# A minibinder for an Rrf2 family regulator

A tryptophan on one of the target's helices presents its broad indole ring to the binder, with a methionine and several leucines nearby. The target is an Rrf2 family transcriptional regulator from Candidatus Marinimicrobia, possibly a single domain of it. The binder has 65 residues in three helices and their loops.

Target: MFSKKCEYALQSLLFLAEFQDEGILSADHIANHLDIPKEFVSKILRSLTKSGLVVSQRGKTGGFQLAHAPERISLMDVIADIDGTAVFEDCLFCHPSCNPDAPCPVHETWSLMQNQLSHLMKNTHLDNFIPGQSLHQFQQDVNA

Starting binder: QDIRELLRLFREFIKQLDPNTQQEVEDFMRREADGDDDDFDEEDDSPLLSFARLFMFLIRLFFAA

Co-folded model of the target and the binder:
């Protein structure tokens, strides 16, 4: 559904997006910043490299960076890659099976929330969480 | 904004649940707020709890700044 693995993956990708101008970042650096065990971050980054969301470099100075511009990676892209889209499609109370002939009492409200969440995830990209929303904040930081 | 509308919808949805299910969701969300996760690969949750986990993550993400 929505796993802790996916949550850590999103946090890692958001960190890479925020600091993409610093080049590639090591798994140790990412794990220390997020306060997440390095073993989990390393597994996640390897999985993201396999799926093509991250590129990796070998060696002592190696590390990870986003494979695509952060404005091109939606939150939906990440969730679909790691956990799939079942969280947006599953029926609520029927132990993930929905009977179309007898929907659960809150089915309409549940479906509205799933659709709203799906829409939000598809239209929110990793760059939306970079402080200062790119140009204005970025220009001020450079002038320091 | 969209996340605030989702929060309002979620709170209205929770009010429609029976008291036992409402308590289960509230207990789960309290446990998630405390960061009580040791088992990375074994989190198989119901659709409701999976939605709540994602929702809490998004709330923290949008309002953590």
């Amino acid at each position: 559904m929505f796993s802790k693995k996916c949550e850590y993956a999103l946090q890692s990708l958001l960190f890479l997006a925020e600091f993409q101008d610093e080049g590639i970042l090591s798994a140790d650096h990412i794990a220390n910043h997020l306060d997440i065990p390095k073993e989990f971050v390393s597994k996640i980054l390897r999985s993201l490299t396999k799926s093509g969301l991250v590129v990796s470099q070998r060696g002592k100075t190696g590390g990870f960076q986003l494979a695509h511009a952060p404005e091109r990676i939606s939150l939906m892209d990440v969730i679909a890659d790691i956990d799939g889209t079942a969280v947006f499609e599953d029926c609520l109370f029927c132990h993930p099976s929905c009977n179309p002939d007898a929907p659960c009492p809150v089915h309409e409200t549940w479906s509205l929330m799933q659709n709203q969440l799906s829409h939000l995830m598809k239209n929110t990209h990793l760059d939306n969480f970079i402080p200062g929303q790119s140009l204005h904040q970025f220009q001020q930081d450079v002038n320091a | 904004q969209d996340i605030r509308e989702l929060l309002r919808l979620f709170r209205e949805f929770i009010k429609q649940l029976d008291p036992n299910t409402q308590q289960e969701v509230e207990d789960f969300m309290r446990r998630e707020a405390d960061g009580d996760d040791d088992d990375f690969d074994e989190e198989d949750d119901s659709p409701l709890l999976s939605f709540a986990r994602l929702f809490m993550f998004l709330i923290r993400l949008f309002f953590a700044a």

All structures and binding outcomes here come from computer prediction, and none has been measured in an experiment. Each candidate is built on the baseline, the best design up to that point, and compared with it. A changed residue is always the binder's, and the residues it touches are the target's.

## The loop and helix 2

The first candidate, F40W, enlarges a loop residue that rests against the target's own Phe40. The change is predicted to be neutral and is not kept. Tryptophan also reaches Tyr8, but the extra aromatic contact brings no evident benefit.

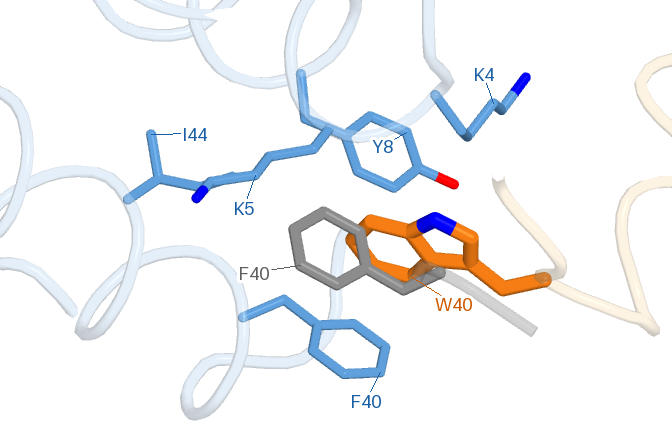
F40W beside target Tyr8 and Phe40, with the old side chain in gray, the new one in orange and the target's residues in blue. The close-ups each come from a single predicted structure, whose polar contacts are dashed; only those that persist from model to model count as bonds in the text.

E32K reverses a charge in helix 2, where Glu32 sits near the like-charged Glu7. Predicted binding is about the same, so glutamate stays. Lysine ends up near Lys4, probably trading one repulsion for another.

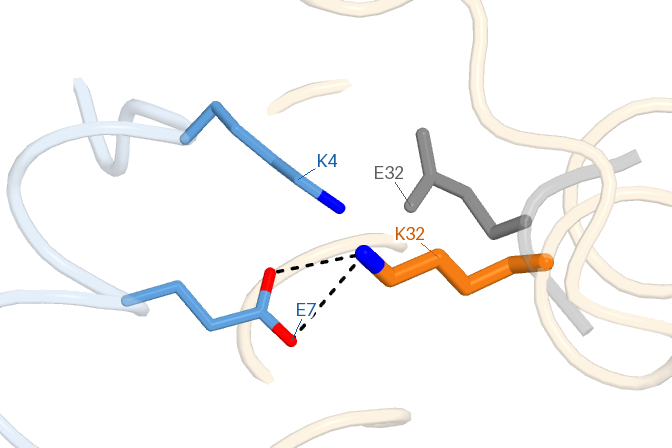
E32K with target Lys4 and Glu7.

## Helix 3

Phe57 lies against Phe2, Glu7, Leu10 and Gln11. With F57N, the candidate is expected to be a weaker binder and is dropped. Its placement on the target is too uncertain to read contacts from. A polar amide that favors helices poorly may be unsuited to this partly hydrophobic spot.

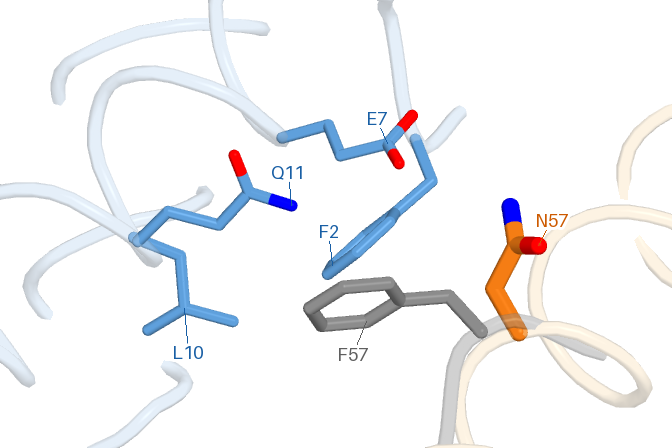
F57N with target Phe2, Glu7, Leu10 and Gln11.

F57T replaces the same ring with a small, branched side chain. This candidate is predicted to bind about as well as the baseline, which stands. Threonine holds only Phe2, while binder Ser50 picks up Phe2 and binder Leu61 picks up Leu10, perhaps compensating.

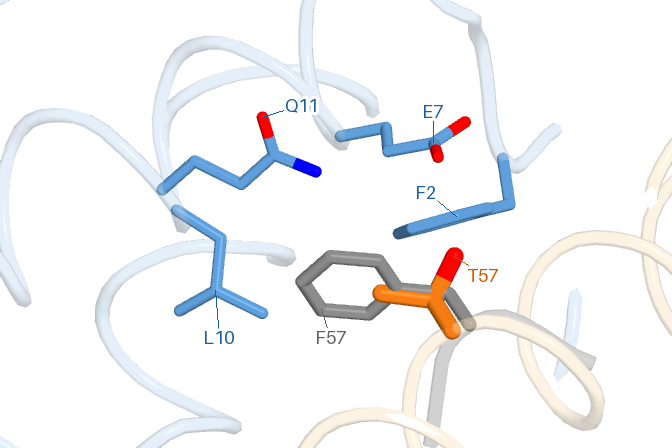
F57T with target Phe2, Glu7, Leu10 and Gln11.

F51L shrinks a residue that touches Trp110, Met113, Gln114 and Leu117. The change is predicted to be beneficial, and this candidate becomes the baseline. Leucine contacts Phe93 and Trp110, and binder Glu32 gains a salt bridge to Lys4. A smaller side chain may let helix 3 settle more comfortably.

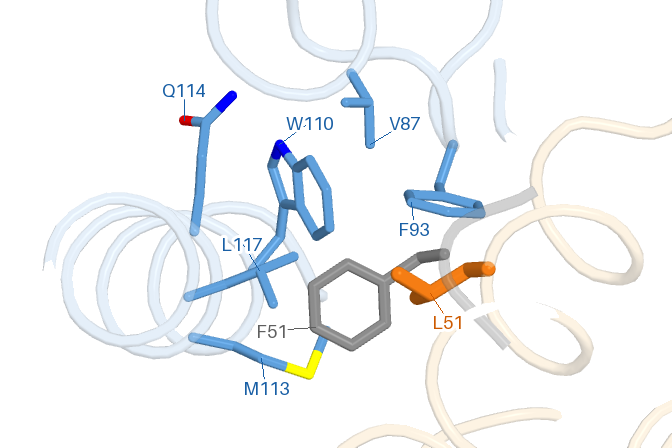
F51L with target Phe93, Trp110, Met113, Gln114 and Leu117.

F57T returns on this baseline, where Phe57 touches Phe2, Glu7 and Leu10. Again the prediction is neutral and the change is set aside. Threonine retains Phe2, which binder Ser50 also reaches, suggesting that the ring is dispensable.

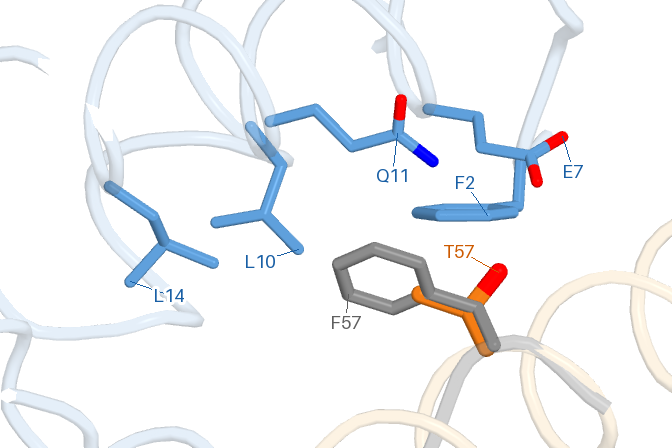
F57T in the Leu51 background, with target Phe2, Glu7 and Leu10.

F57L offers those same neighbors an aliphatic side chain. Binding is expected to be much the same, so Phe57 remains. Leucine covers Phe2 and Leu10, and binder Arg53 forms a salt bridge with Glu7. The position seems to accept several shapes that offer some nonpolar surface.

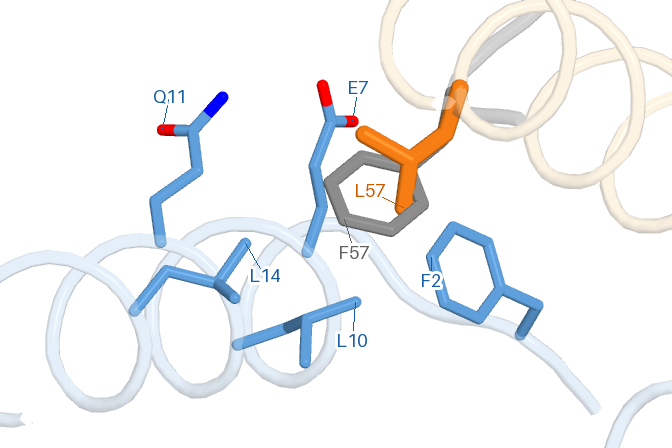
F57L with target Phe2, Glu7 and Leu10.

## The loops and the target's amino-terminal end

The next candidate pairs E5S with F40P. Glu5, in helix 1, only grazes Gln116, while binder Phe40 now touches Tyr8, Pro37 and the target's Phe40. The pair is predicted to bind better, and both changes enter the baseline. Ser5 remains marginal, Pro40 keeps both aromatic partners, and binder Arg53 gains a salt bridge to Glu7. Proline may stiffen the loop, but neither change can be credited separately.

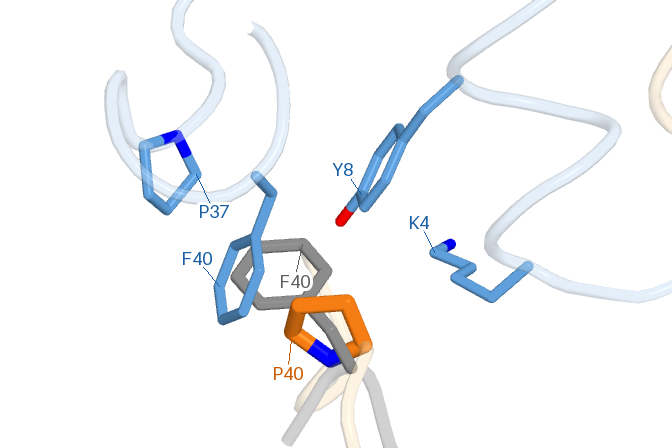
F40P with target Tyr8, Pro37 and Phe40.

L17M alters the loop after helix 1, where Leu17 just brushes Val106. It is predicted to be neutral and is not adopted. Methionine is equally peripheral, which probably explains the lack of effect.

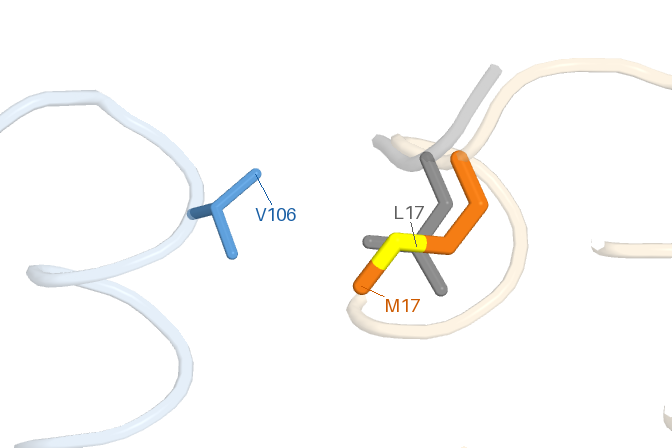
L17M with target Val106.

Arg53, in helix 3, lies against Phe2 and hydrogen bonds to its backbone, pairs with Glu7 and sits near the like-charged Lys4. R53Y is predicted to bind worse, so arginine stays. Tyrosine touches Phe2 and Lys4 and hydrogen bonds to Glu7, but the salt bridge and backbone bond disappear, as does binder Glu32's bridge to Lys4. Losing these polar links is the likely cost.

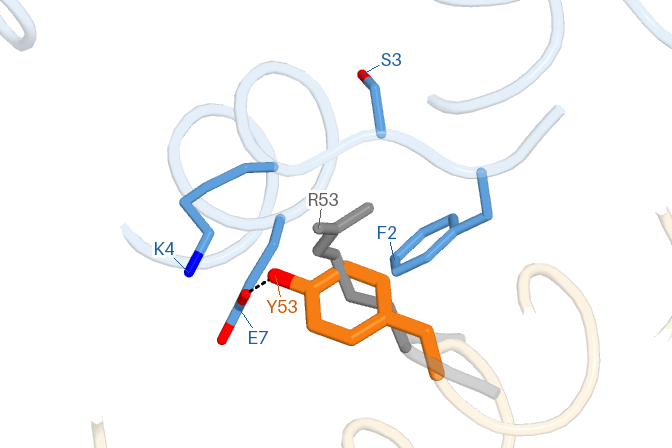
R53Y with target Phe2, Lys4 and Glu7.

## The tryptophan face

F13H puts a smaller, polar ring in helix 1, where Phe13 touches Phe93, Val106, Thr109, Trp110 and Met113. The candidate is expected to be a stronger binder and takes over as the baseline. Histidine keeps Thr109, Trp110 and Met113. Binder Phe10 and Ile14 now reach Trp110, and binder Ile3 reaches Leu120, so the gain may come from helix 1 reseating itself.

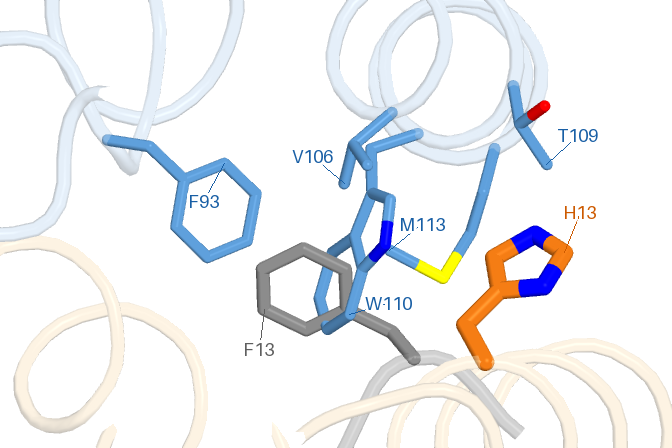
F13H with target Phe93, Val106, Thr109, Trp110 and Met113.

## The middle of helix 3

L54W adds bulk where Leu54 nestles against Phe2 and Phe88. It is predicted to be strongly deleterious and is rejected. Tryptophan touches Phe2, Cys6, Leu10 and Ile79 and hydrogen bonds to the Phe2 backbone, but leaves Phe88. Binder Ile14 and Leu17 lose Trp110. Despite its new contacts, the ring is probably too large for this place.

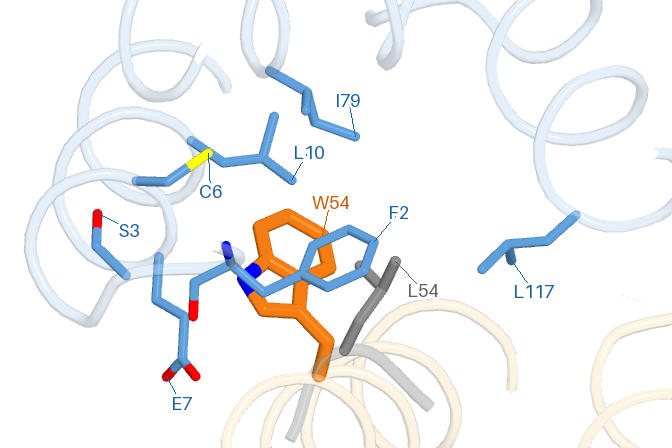
L54W with target Phe2, Cys6, Leu10 and Ile79.

One turn away, Ser50 touches only Met1. S50W is expected to give a weaker binder, and serine is retained. The indole spreads over Met1, Phe2, Ile79, Val87 and Phe88, with a hydrogen bond to the Met1 backbone. Meanwhile binder Phe10 and His13 lose Met113, suggesting that bulk here disturbs the fit of helix 1.

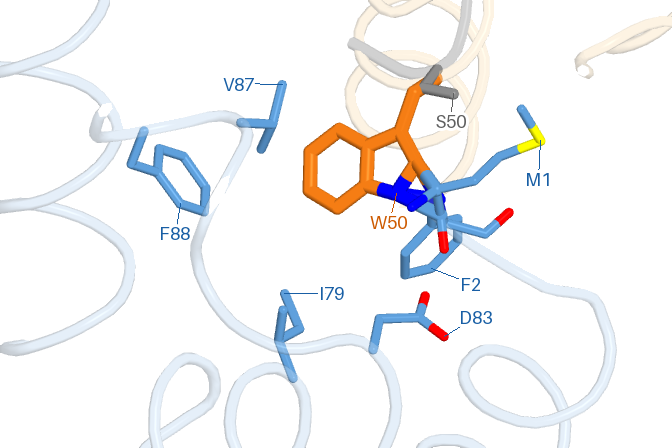
S50W with target Met1, Phe2, Ile79, Val87 and Phe88.

## Helices 1 and 3 along the hydrophobic face

L6A and L51F come together. Leu6, in helix 1, touches Gln116, Leu117 and Leu120, and Leu51 touches Val87, Leu92 and Trp110. The candidate is predicted to bind far worse, and neither change is kept. Alanine holds only Leu117, while Phe51 adds Met113, Gln114 and Leu117. Lost coverage at position 6 and crowding at 51 could both contribute. The earlier F51L result points against phenylalanine, but L6A is never tested alone.

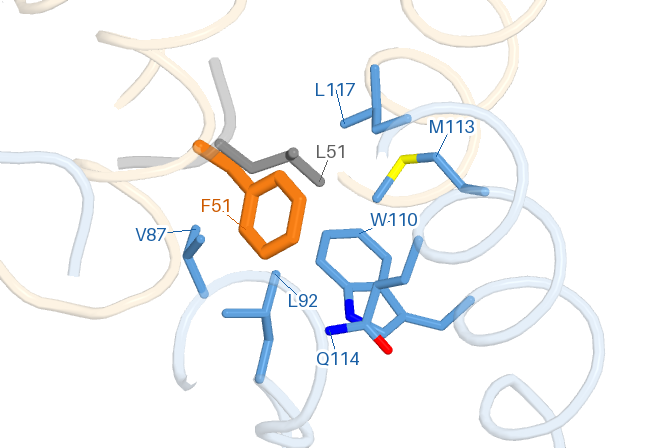
L51F with target Val87, Leu92, Trp110, Met113, Gln114 and Leu117.

L51V instead shortens the leucine lying among Val87, Leu92 and Trp110. Predicted binding hardly moves, leaving the baseline as it is. Valine touches only Val87, so this position seems to tolerate less bulk. Binder Ile14 and Leu17 lose Trp110 here too, so that shift alone cannot explain the losses above.

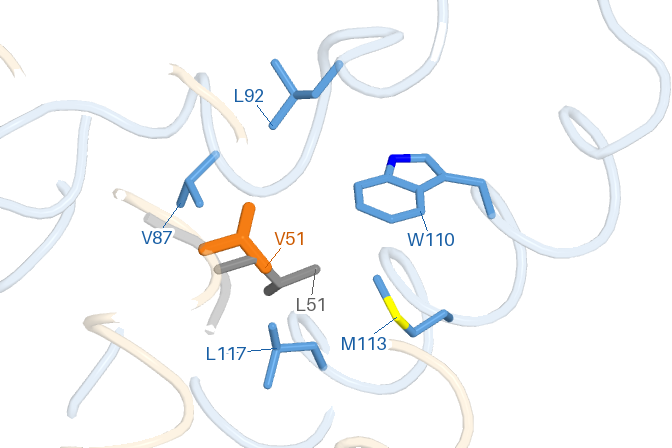
L51V with target Val87, Leu92 and Trp110.

F10L removes an aromatic ring from helix 1, where Phe10 meets Trp110 and Met113. This candidate is expected to be a much weaker binder and is discarded. Leucine has the same partners, so the contacts do not explain the drop. A broad, flat ring may fit the indole and the methionine sulfur better.

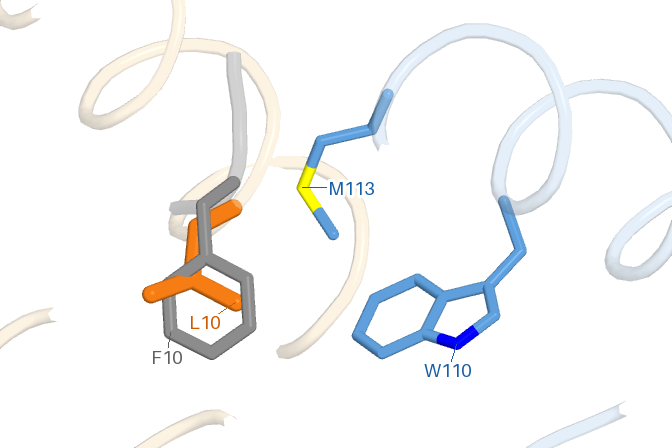
F10L with target Trp110 and Met113.

Near the start of helix 1, Ile3 touches Leu120. I3F is predicted to be beneficial and joins the baseline. Phenylalanine gains no new partner, though it may cover Leu120 more fully.

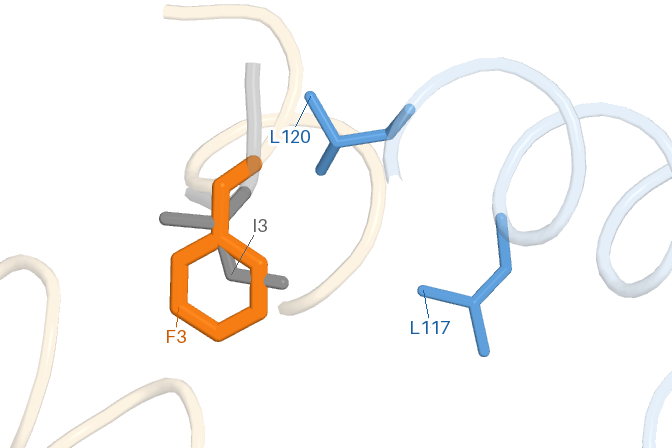
I3F with target Leu117 and Leu120.

F10W enlarges the ring against Trp110 and Met113, while R60K alters the helix 3 arginine that forms a salt bridge with Glu7. Together they are predicted to be neutral, and neither is carried forward. Trp10 keeps both partners, whereas Lys60 scarcely reaches Glu7. This fits an aromatic preference at position 10, although opposing effects could be canceling.

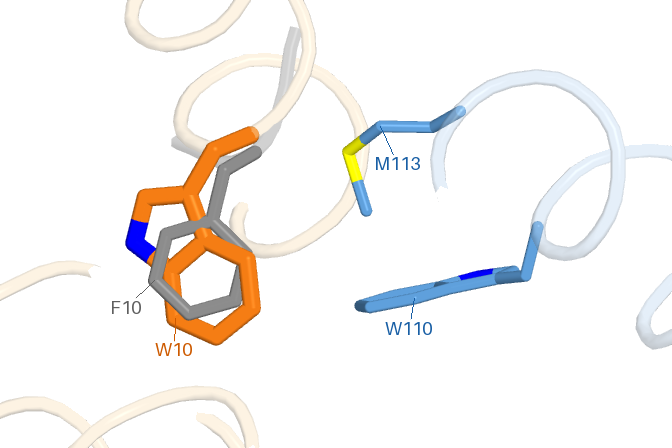
F10W with target Trp110 and Met113.

## The resulting complex

The best design carries I3F, E5S, F13H, F40P and F51L. It is predicted to bind far better than the starting binder, and its interface is modelled with confidence.

Final binder: QDFRSLLRLFREHIKQLDPNTQQEVEDFMRREADGDDDDPDEEDDSPLLSLARLFMFLIRLFFAA

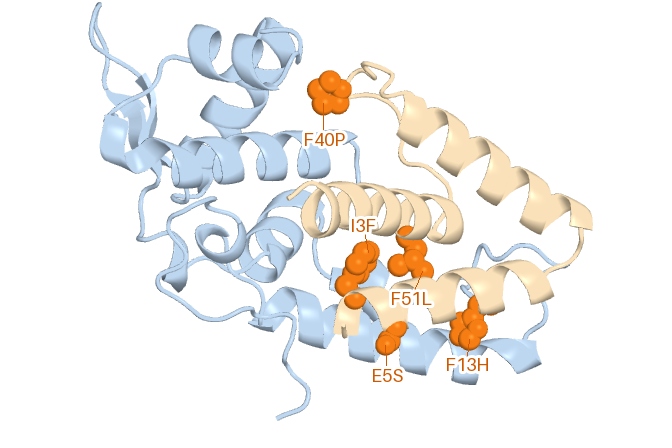
The whole final complex, with the target in pale blue, the binder in pale orange and the side chains that differ from the start as orange spheres.

## What the target wants

The predictions favor a largely hydrophobic interface carried by binder helices 1 and 3. In helix 1, they favor an aromatic ring at position 10 against target Trp110 and Met113, histidine over phenylalanine at 13, and phenylalanine at 3 against target Leu120. Leucine at 6 is the cautious choice.

In helix 3, they favor modest side chains: serine at 50, leucine or valine at 51, and leucine at 54 against target Phe2 and Phe88. Arginine at 53 suits target Glu7, and position 57 accepts phenylalanine, leucine or threonine. Proline at 40, against target Tyr8 and Phe40, is supported only together with serine at 5.

The predictions argue against tryptophan at 50 or 54, phenylalanine at 51, leucine at 10, tyrosine at 53 and asparagine at 57. On this surface, a side chain that touches more of the target often leaves predicted binding no better, and sometimes much worse.